# An antibody Fv against an ArsR-type protein

The target was an HTH arsR-type domain-containing protein. Its site spanned a helical face, an exposed strand edge and neighboring charged residues.

Target sequence: MEGNSCIRLYADQAQIMACKSKLKAAEKAFASLSAVLSLAGNEVRLKILYLLEEEKELCPCDLSDILGMTIPAISQHLKKLKDGGIVQTQKDGQTVFYSLVKELLPIVKPFFTHINSETFKTEVT

Starting Fv: VH: EVQLVESGGGLVQPGGSLRLSCAASGFTINSYIMHWVRQAPGKGLEWVAATVPRFVISTYADSVKGRFTISADTSKNTAYLQMNSLRAEDTAVYYCARGGGDTSWKFAYWGQGTLVTVSS VL: DIQMTQSPSSLSASVGDRVTITCRASQSISSFLAWYQQKPGKAPKLLIYSASNLQSGVPSRFSGSRSGTDFTLTISSLQPEDFATYYCQQGYEGYTFGQGTKVEIK

Backbone model:
Amino acid sequence: MEGNSCIRLYADQAQIMACKSKLKAAEKAFASLSAVLSLAGNEVRLKILYLLEEEKELCPCDLSDILGMTIPAISQHLKKLKDGGIVQTQKDGQTVFYSLVKELLPIVKPFFTHINSETFKTEVT
Amino acid sequence: EVQLVESGGGLVQPGGSLRLSCAASGFTINSYIMHWVRQAPGKGLEWVAATVPRFVISTYADSVKGRFTISADTSKNTAYLQMNSLRAEDTAVYYCARGGGDTSWKFAYWGQGTLVTVSS
Amino acid sequence: DIQMTQSPSSLSASVGDRVTITCRASQSISSFLAWYQQKPGKAPKLLIYSASNLQSGVPSRFSGSRSGTDFTLTISSLQPEDFATYYCQQGYEGYTFGQGTKVEIK
């Protein structure tokens, strides 16, 4: 038996089984968090989420103007976020506004805190 | 047809515990935000707690933080409110409500409520 | 905390009257405002969401409007089934209800 890239003296079966059990017990949480991170891990969508936290609600036209992108391009990102359950809509006349689902703030707010901390750490609030 | 049915209300002494259930039918709770809203006798409405079963996230009103735990069992399509360290001011009818969908903060569907009475 | 102040706390009106109920937020809440109707012994029923949007199945005599932090529910011609208590609710930060407005038969 040559060419084995993993060498260990013995397997700790109790450790391995405990780790497997933890992962199985948390399986839904891993899947859900992974979906949120995948959606937020896009630079455009992260900027959208950051702006929605700061401004509380924005329409696609606002986001298009702020981000310098076309309305169809913005709308595709908003659809992904909405289908992912991270943003919601409300109507005001003919205008559709987007906002964060505020129950998800504990998951996404650490990203915004990090961004603000690194960018504005020398500013007086 | 969307239905919410609360159960588990009753009489309990101060400091006691009670668990409320909200059985949902006509939709899957995993796709929505589930809420508890209470109404003390002769008083207005007070939001209590929310759970987002899809993301395993719960939020609470300040008046119940540390004492109440909202949860969901998506396999039973049921939300729960575990109420501990009950006080007289927790006496109310407790409603289950559904939020979520396109406008997550509106409560379009309500159960009929279950009465919780906290008294000596 | 965002406080929602309803006025009046009660009113008496006749069938056919135009009824106006106001709700003021202690801060800007944008259009994150809903109106509910509640009859004794019943769960609340959603009437208006996003300040002015009529919920499906709600009669068109109900309408909502916003001016800054002041929100108005209007019943254009009061019907016998409209005698109830009405609540506003903000969904901007947390969830806060107004204290209610009871609409009674004159």

All structures and binding effects described here were computed, not measured. Each design made one replacement in the reference, the best design up to that point, and was compared with it. Numbering ran sequentially along each chain, not by an antibody scheme.

## The acidic patch and the helical face

Replacing light-chain Ser31 with Lys, in CDR-L1, would probably have left binding about the same. Serine had only grazed target Glu57 and Gln90, whereas lysine formed salt bridges with target Glu57 and Asp92. Complementary charge apparently was not enough, and the starting design remained the reference.

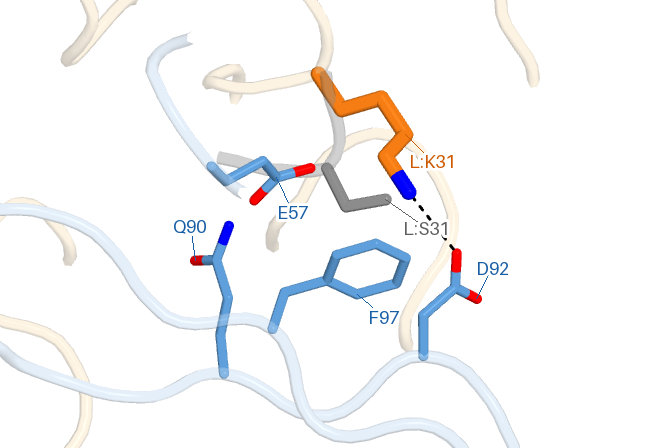
Light-chain Ser31 to Lys near target Glu57, Gln90 and Asp92, with the old side chain gray, the new one orange and target residues blue. Throughout, dashed lines are the polar contacts of just the one model drawn; the discussion ignores those that don't recur across predictions.

Between the reference and heavy-chain Phe55 to Tyr, in CDR-H2, the better predicted binder was the variant. The ring still lay against target Ser32, Val36 and Leu104, and now also met target Gly84, hydrogen bonding to its backbone. The added hydroxyl may have anchored the ring at the edge of this hydrophobic patch. This design became the reference.

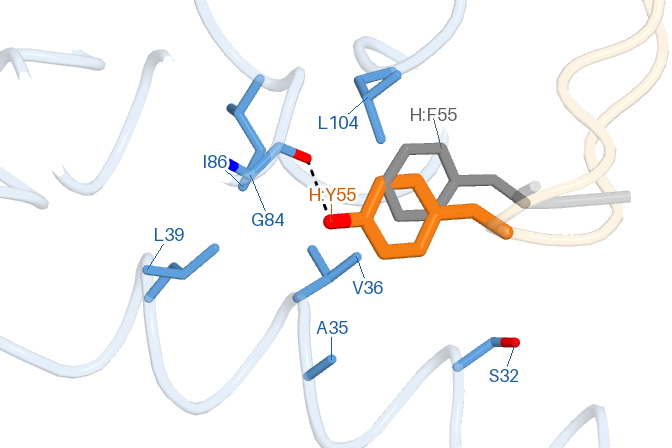
Heavy-chain Phe55 to Tyr among target Ser32, Val36, Gly84 and Leu104.

Swapping light-chain Ser31 to Arg gave a stronger predicted binder. Where serine had brushed target Gln90, arginine made a salt bridge with target Glu57, packed against Gln90 and Asp92, and hydrogen bonded to the Lys91 backbone. Its broad guanidinium group probably combined charge pairing, packing and hydrogen bonding better than lysine could. The replacement was carried forward.

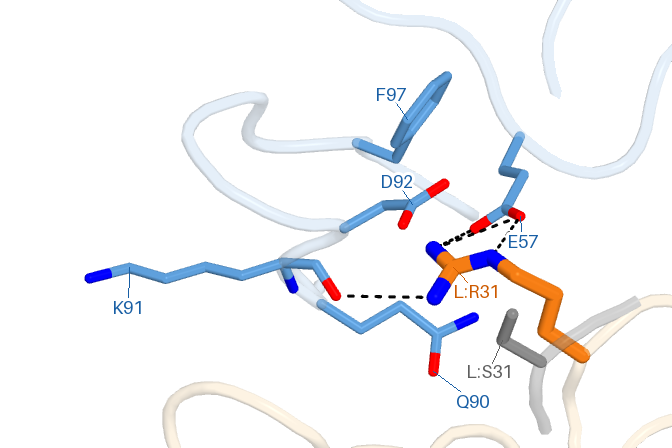
Light-chain Ser31 to Arg beside target Glu57, Gln90, Lys91 and Asp92.

## The strand edge and its neighbors

In CDR-H3, heavy-chain Thr103 to Ser reduced predicted binding. Threonine had hydrogen bonded to the backbone of target Thr89; serine instead rested against target Gln88. Heavy-chain Asp102 also lost its salt bridge with target Lys82. Threonine's methyl group may have helped hold the loop in position, and threonine stayed.

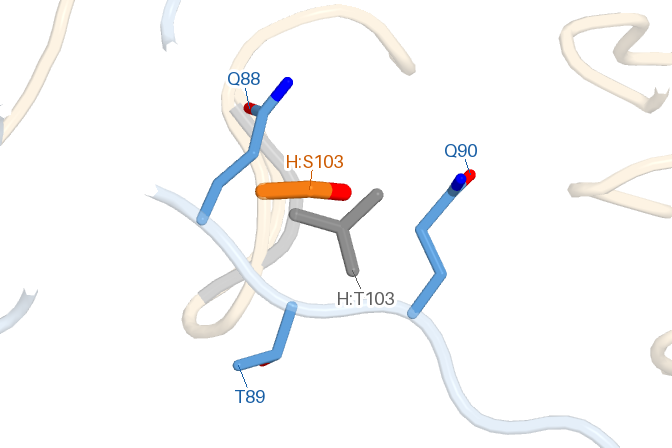
Heavy-chain Thr103 to Ser beside target Gln88, Thr89 and Gln90.

Had light-chain Arg31 been replaced with Asp, binding would probably have been severely compromised. Arginine's contacts gave way to a carboxylate close to target Glu57 and Asp92, and light-chain Ser50 lost its hold on target Gln90. Repulsion between like charges likely compounded these losses. Arginine was retained.

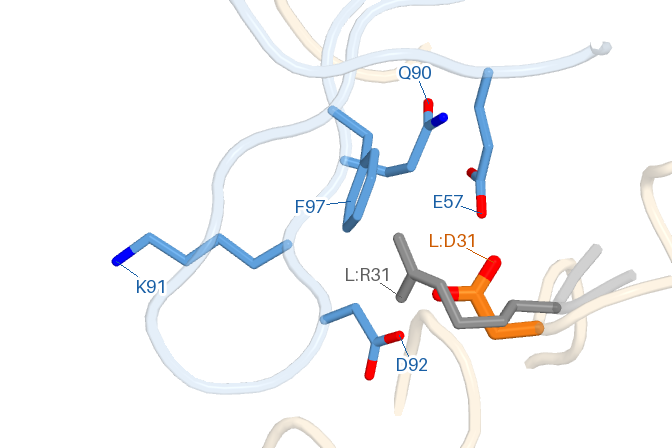
Light-chain Arg31 to Asp near target Glu57 and Asp92.

Of the reference and heavy-chain Ser104 to Lys, in CDR-H3, the variant was predicted to bind better. Both residues used their backbone to hydrogen bond with target Gln88, and both packed against target Gln88 and Val101. Lysine made no salt bridge, but neighboring heavy-chain Thr103 gained a backbone-to-backbone hydrogen bond with target Thr89, and heavy-chain Trp105 a backbone bond to Gln88. Although heavy-chain Asp102 lost a bond to Thr89, the loop may have settled better along the strand. This became the reference.

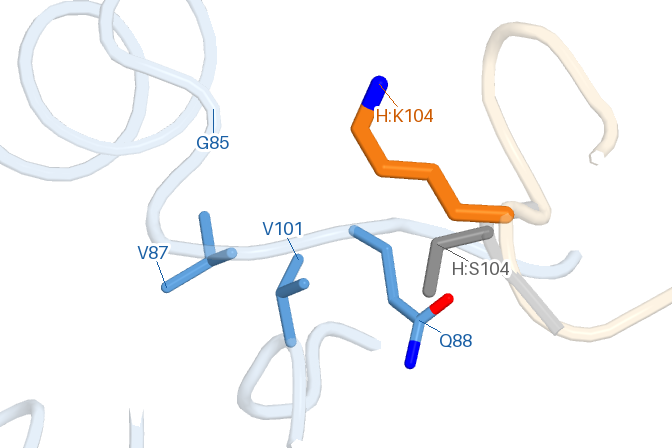
Heavy-chain Ser104 to Lys beside target Gln88 and Val101.

## CDR-L3 and the rim of CDR-H2

Exchanging light-chain Tyr92 for Ile, in CDR-L3, left an about equally good predicted binder. Both side chains packed against target Lys56, suggesting that this contact did not require a ring. The reference was unchanged.

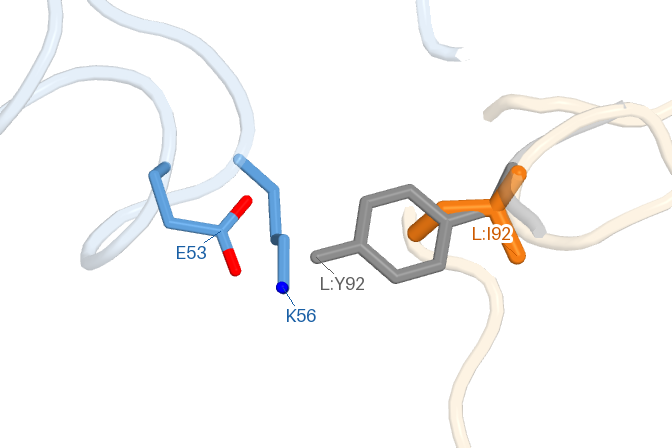
Light-chain Tyr92 to Ile near target Glu53 and Lys56.

In CDR-H2, heavy-chain Val56 to Leu did not appreciably alter predicted binding. Valine had scarcely reached target Lys28, while the longer leucine packed against target Lys28 and Ala29. Heavy-chain Tyr55 lost its backbone hydrogen bond to target Ser32, perhaps offsetting that gain. Valine stayed.

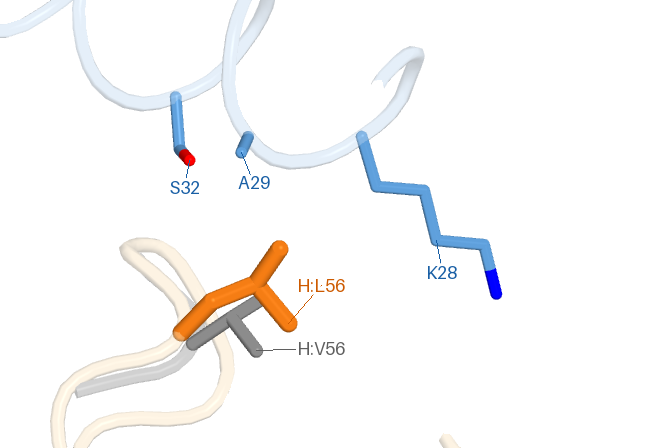
Heavy-chain Val56 to Leu beside target Lys28, Ala29 and Ser32.

If light-chain Tyr95, in CDR-L3, had become Arg, binding would probably have been little affected. Tyrosine's hydrogen bond and packing with target Glu103 were traded for a salt bridge, and heavy-chain Ile57 lost contact with that glutamate. The exchange seemed roughly even, and tyrosine was kept.

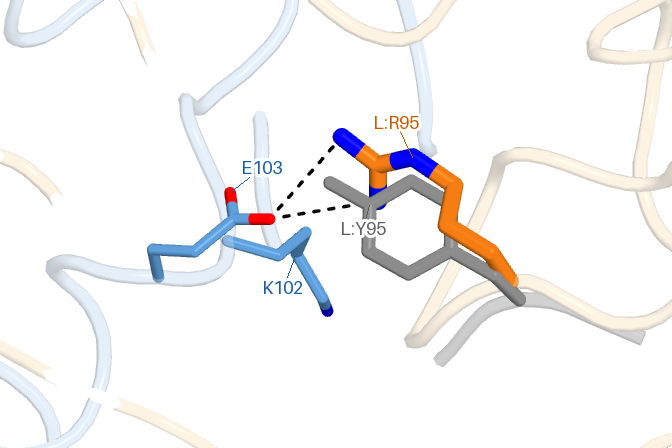
Light-chain Tyr95 to Arg near target Lys102 and Glu103.

Between the reference and light-chain Glu93 to Tyr, neither was clearly the better predicted binder. Neither side chain at this CDR-L3 position touched the target consistently, which probably explained the indifference. Glutamate remained.

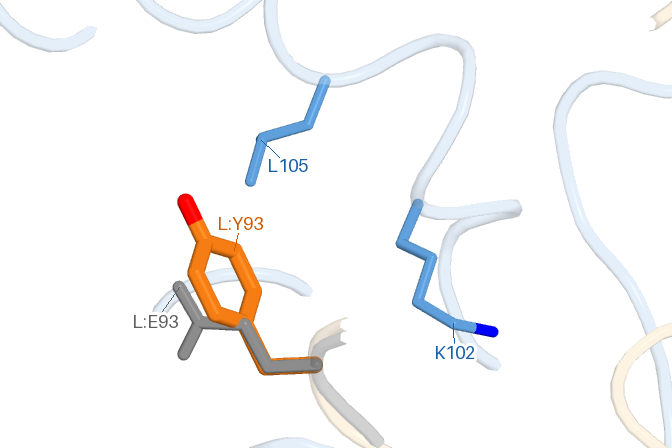
Light-chain Glu93 to Tyr with target Lys102 and Leu105.

Swapping light-chain Tyr95 to Lys left predicted binding about level. Like arginine, lysine replaced tyrosine's hydrogen bond and packing with a salt bridge to target Glu103. Pairing charges costs hydration, which may have cancelled the benefit. The reference stood.

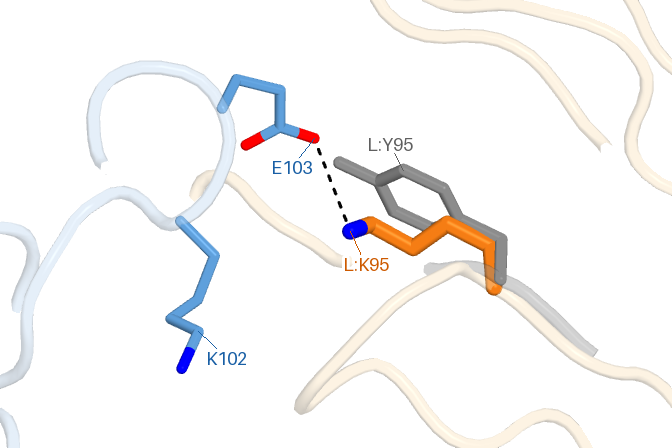
Light-chain Tyr95 to Lys near target Lys102 and Glu103.

## The light-chain loops and the helical face

In CDR-L2, light-chain Ser50 to Gln weakened predicted binding. Serine had hydrogen bonded to target Gln90; glutamine still packed there but bonded to target Glu57 instead. Heavy-chain Trp105 and light-chain Arg31 also lost their contacts with Gln90. The longer side chain probably disturbed this shared network, and serine was retained.

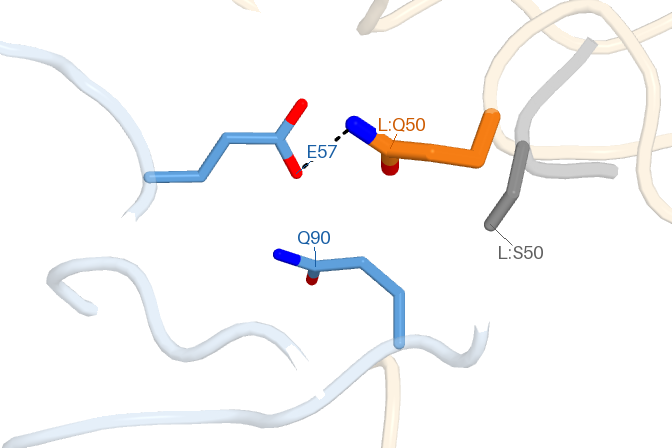
Light-chain Ser50 to Gln beside target Glu57 and Gln90.

Had light-chain Tyr92 been replaced with Leu, binding would probably have stayed much the same. Leucine preserved the packing against target Lys56, as isoleucine had, so a bulky nonpolar surface seemed sufficient. Tyrosine stayed.

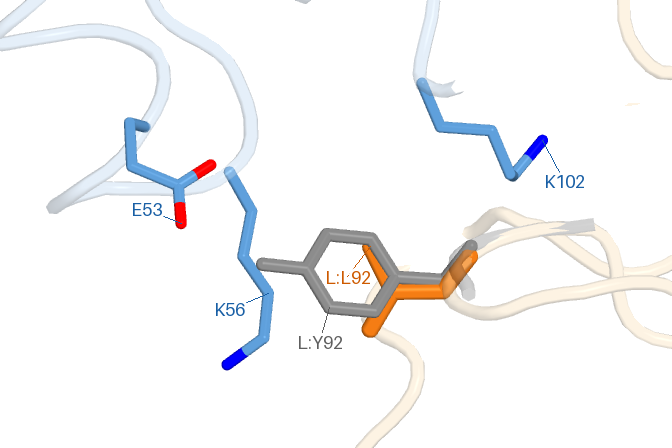
Light-chain Tyr92 to Leu near target Glu53, Lys56 and Lys102.

Of the reference and light-chain Phe32 to Leu, in CDR-L1, the better predicted binder was the reference. The ring had lain against target Glu57 and Ser99, whereas leucine met target Gln90 instead. Light-chain Arg31 gained a salt bridge with target Asp92, but heavy-chain Thr103 lost its backbone pairing with target Thr89. The flat ring may have helped seat both chains, and it was kept.

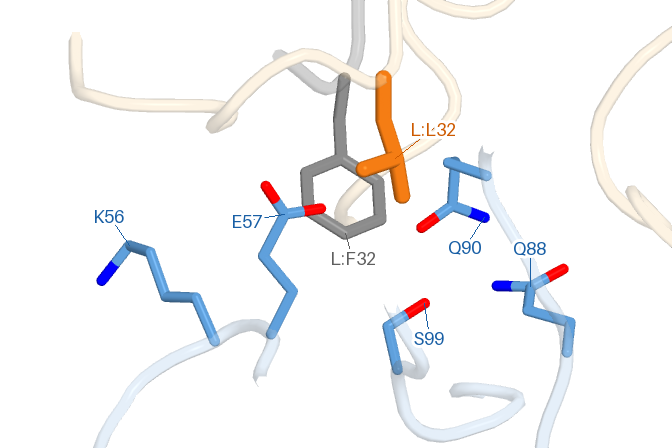
Light-chain Phe32 to Leu among target Glu57, Gln90 and Ser99.

Swapping heavy-chain Tyr55 back to Phe gave a comparable predicted binder. Hydrogen bonds to target Ser32 and Gly84 disappeared, but packing against target Ser32, Val36 and Leu104 persisted. Tyrosine's earlier advantage was therefore uncertain, or depended on residues that had since changed, and the contacts did not settle which. Tyrosine remained in the reference.

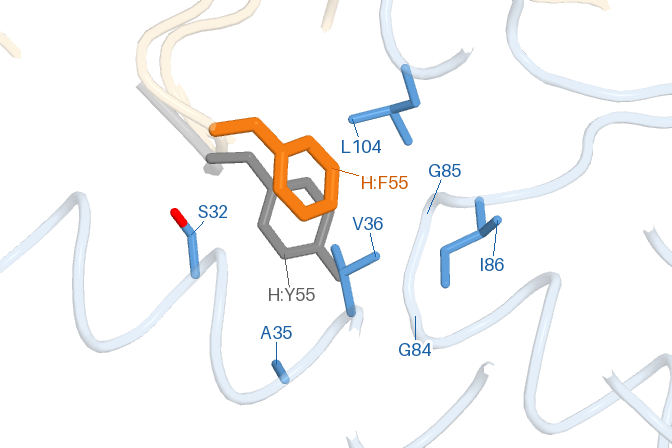
Heavy-chain Tyr55 to Phe among target Ser32, Val36, Gly84 and Leu104.

In CDR-L3, light-chain Gly94 to Asn made little difference to predicted binding. Neither residue held a lasting contact with the target, and the loop apparently tolerated a side chain. Glycine was kept.

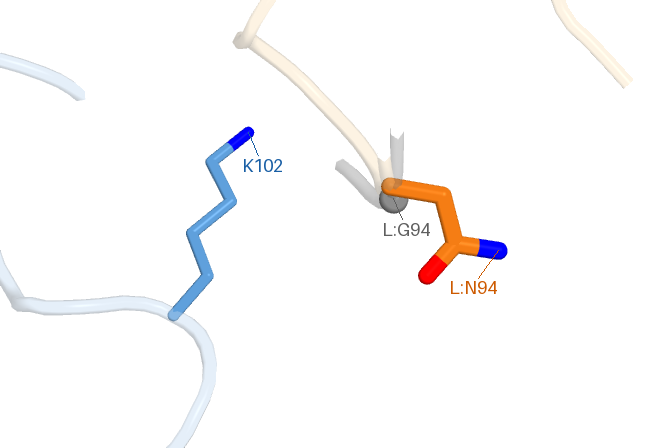
Light-chain Gly94 to Asn with target Lys102.

If light-chain Ser30, in CDR-L1, had become His, binding would probably have been essentially unchanged. Histidine kept the packing against target Lys56 but lost serine's hydrogen bond to target Glu57, suggesting that this bond was dispensable. Serine stayed.

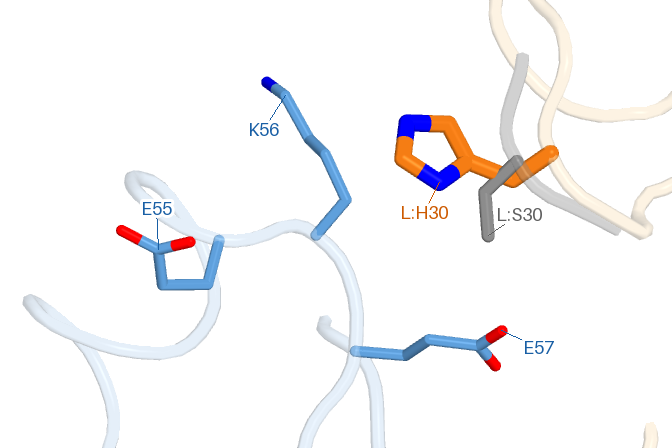
Light-chain Ser30 to His beside target Lys56 and Glu57.

## The interface as a whole

The best design combined heavy-chain Phe55 to Tyr, heavy-chain Ser104 to Lys and light-chain Ser31 to Arg. It was predicted to bind far better than the starting Fv, with a confidently modelled interface.

Best design: VH: EVQLVESGGGLVQPGGSLRLSCAASGFTINSYIMHWVRQAPGKGLEWVAATVPRYVISTYADSVKGRFTISADTSKNTAYLQMNSLRAEDTAVYYCARGGGDTKWKFAYWGQGTLVTVSS VL: DIQMTQSPSSLSASVGDRVTITCRASQSISRFLAWYQQKPGKAPKLLIYSASNLQSGVPSRFSGSRSGTDFTLTISSLQPEDFATYYCQQGYEGYTFGQGTKVEIK

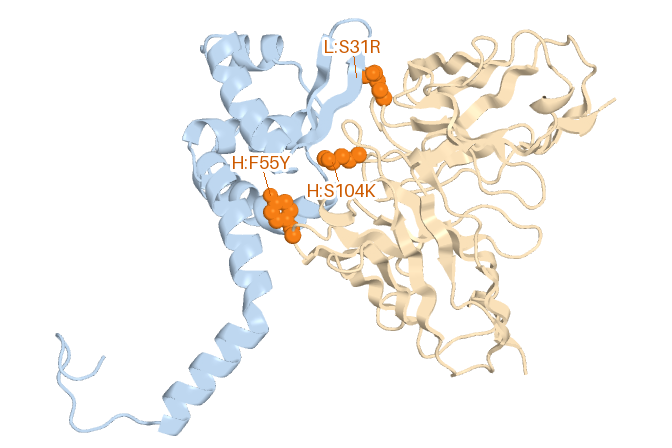
The whole final complex, with the target pale blue, the binder pale orange and side chains that differ from the start as orange spheres.

At the target's acidic patch of Glu57 and Asp92, the predictions favored arginine at light-chain position 31, supported by phenylalanine at light-chain 32 and a small serine at light-chain 50. Along the strand from target Gln88 to Gln90, they favored close hydrogen bonding by heavy-chain residues 102 to 105, with threonine at 103 and lysine at 104. Against target Val36 and Leu104, an aromatic ring at heavy-chain 55 served throughout, with tyrosine holding an uncertain edge.

Light-chain positions 30 and 92 to 95 and heavy-chain 56 tolerated the replacements tried, and salt bridges to target Glu103 brought no predicted gain. The predictions argued most strongly against negative charge at light-chain 31, and also against glutamine at light-chain 50, leucine at light-chain 32 and serine at heavy-chain 103.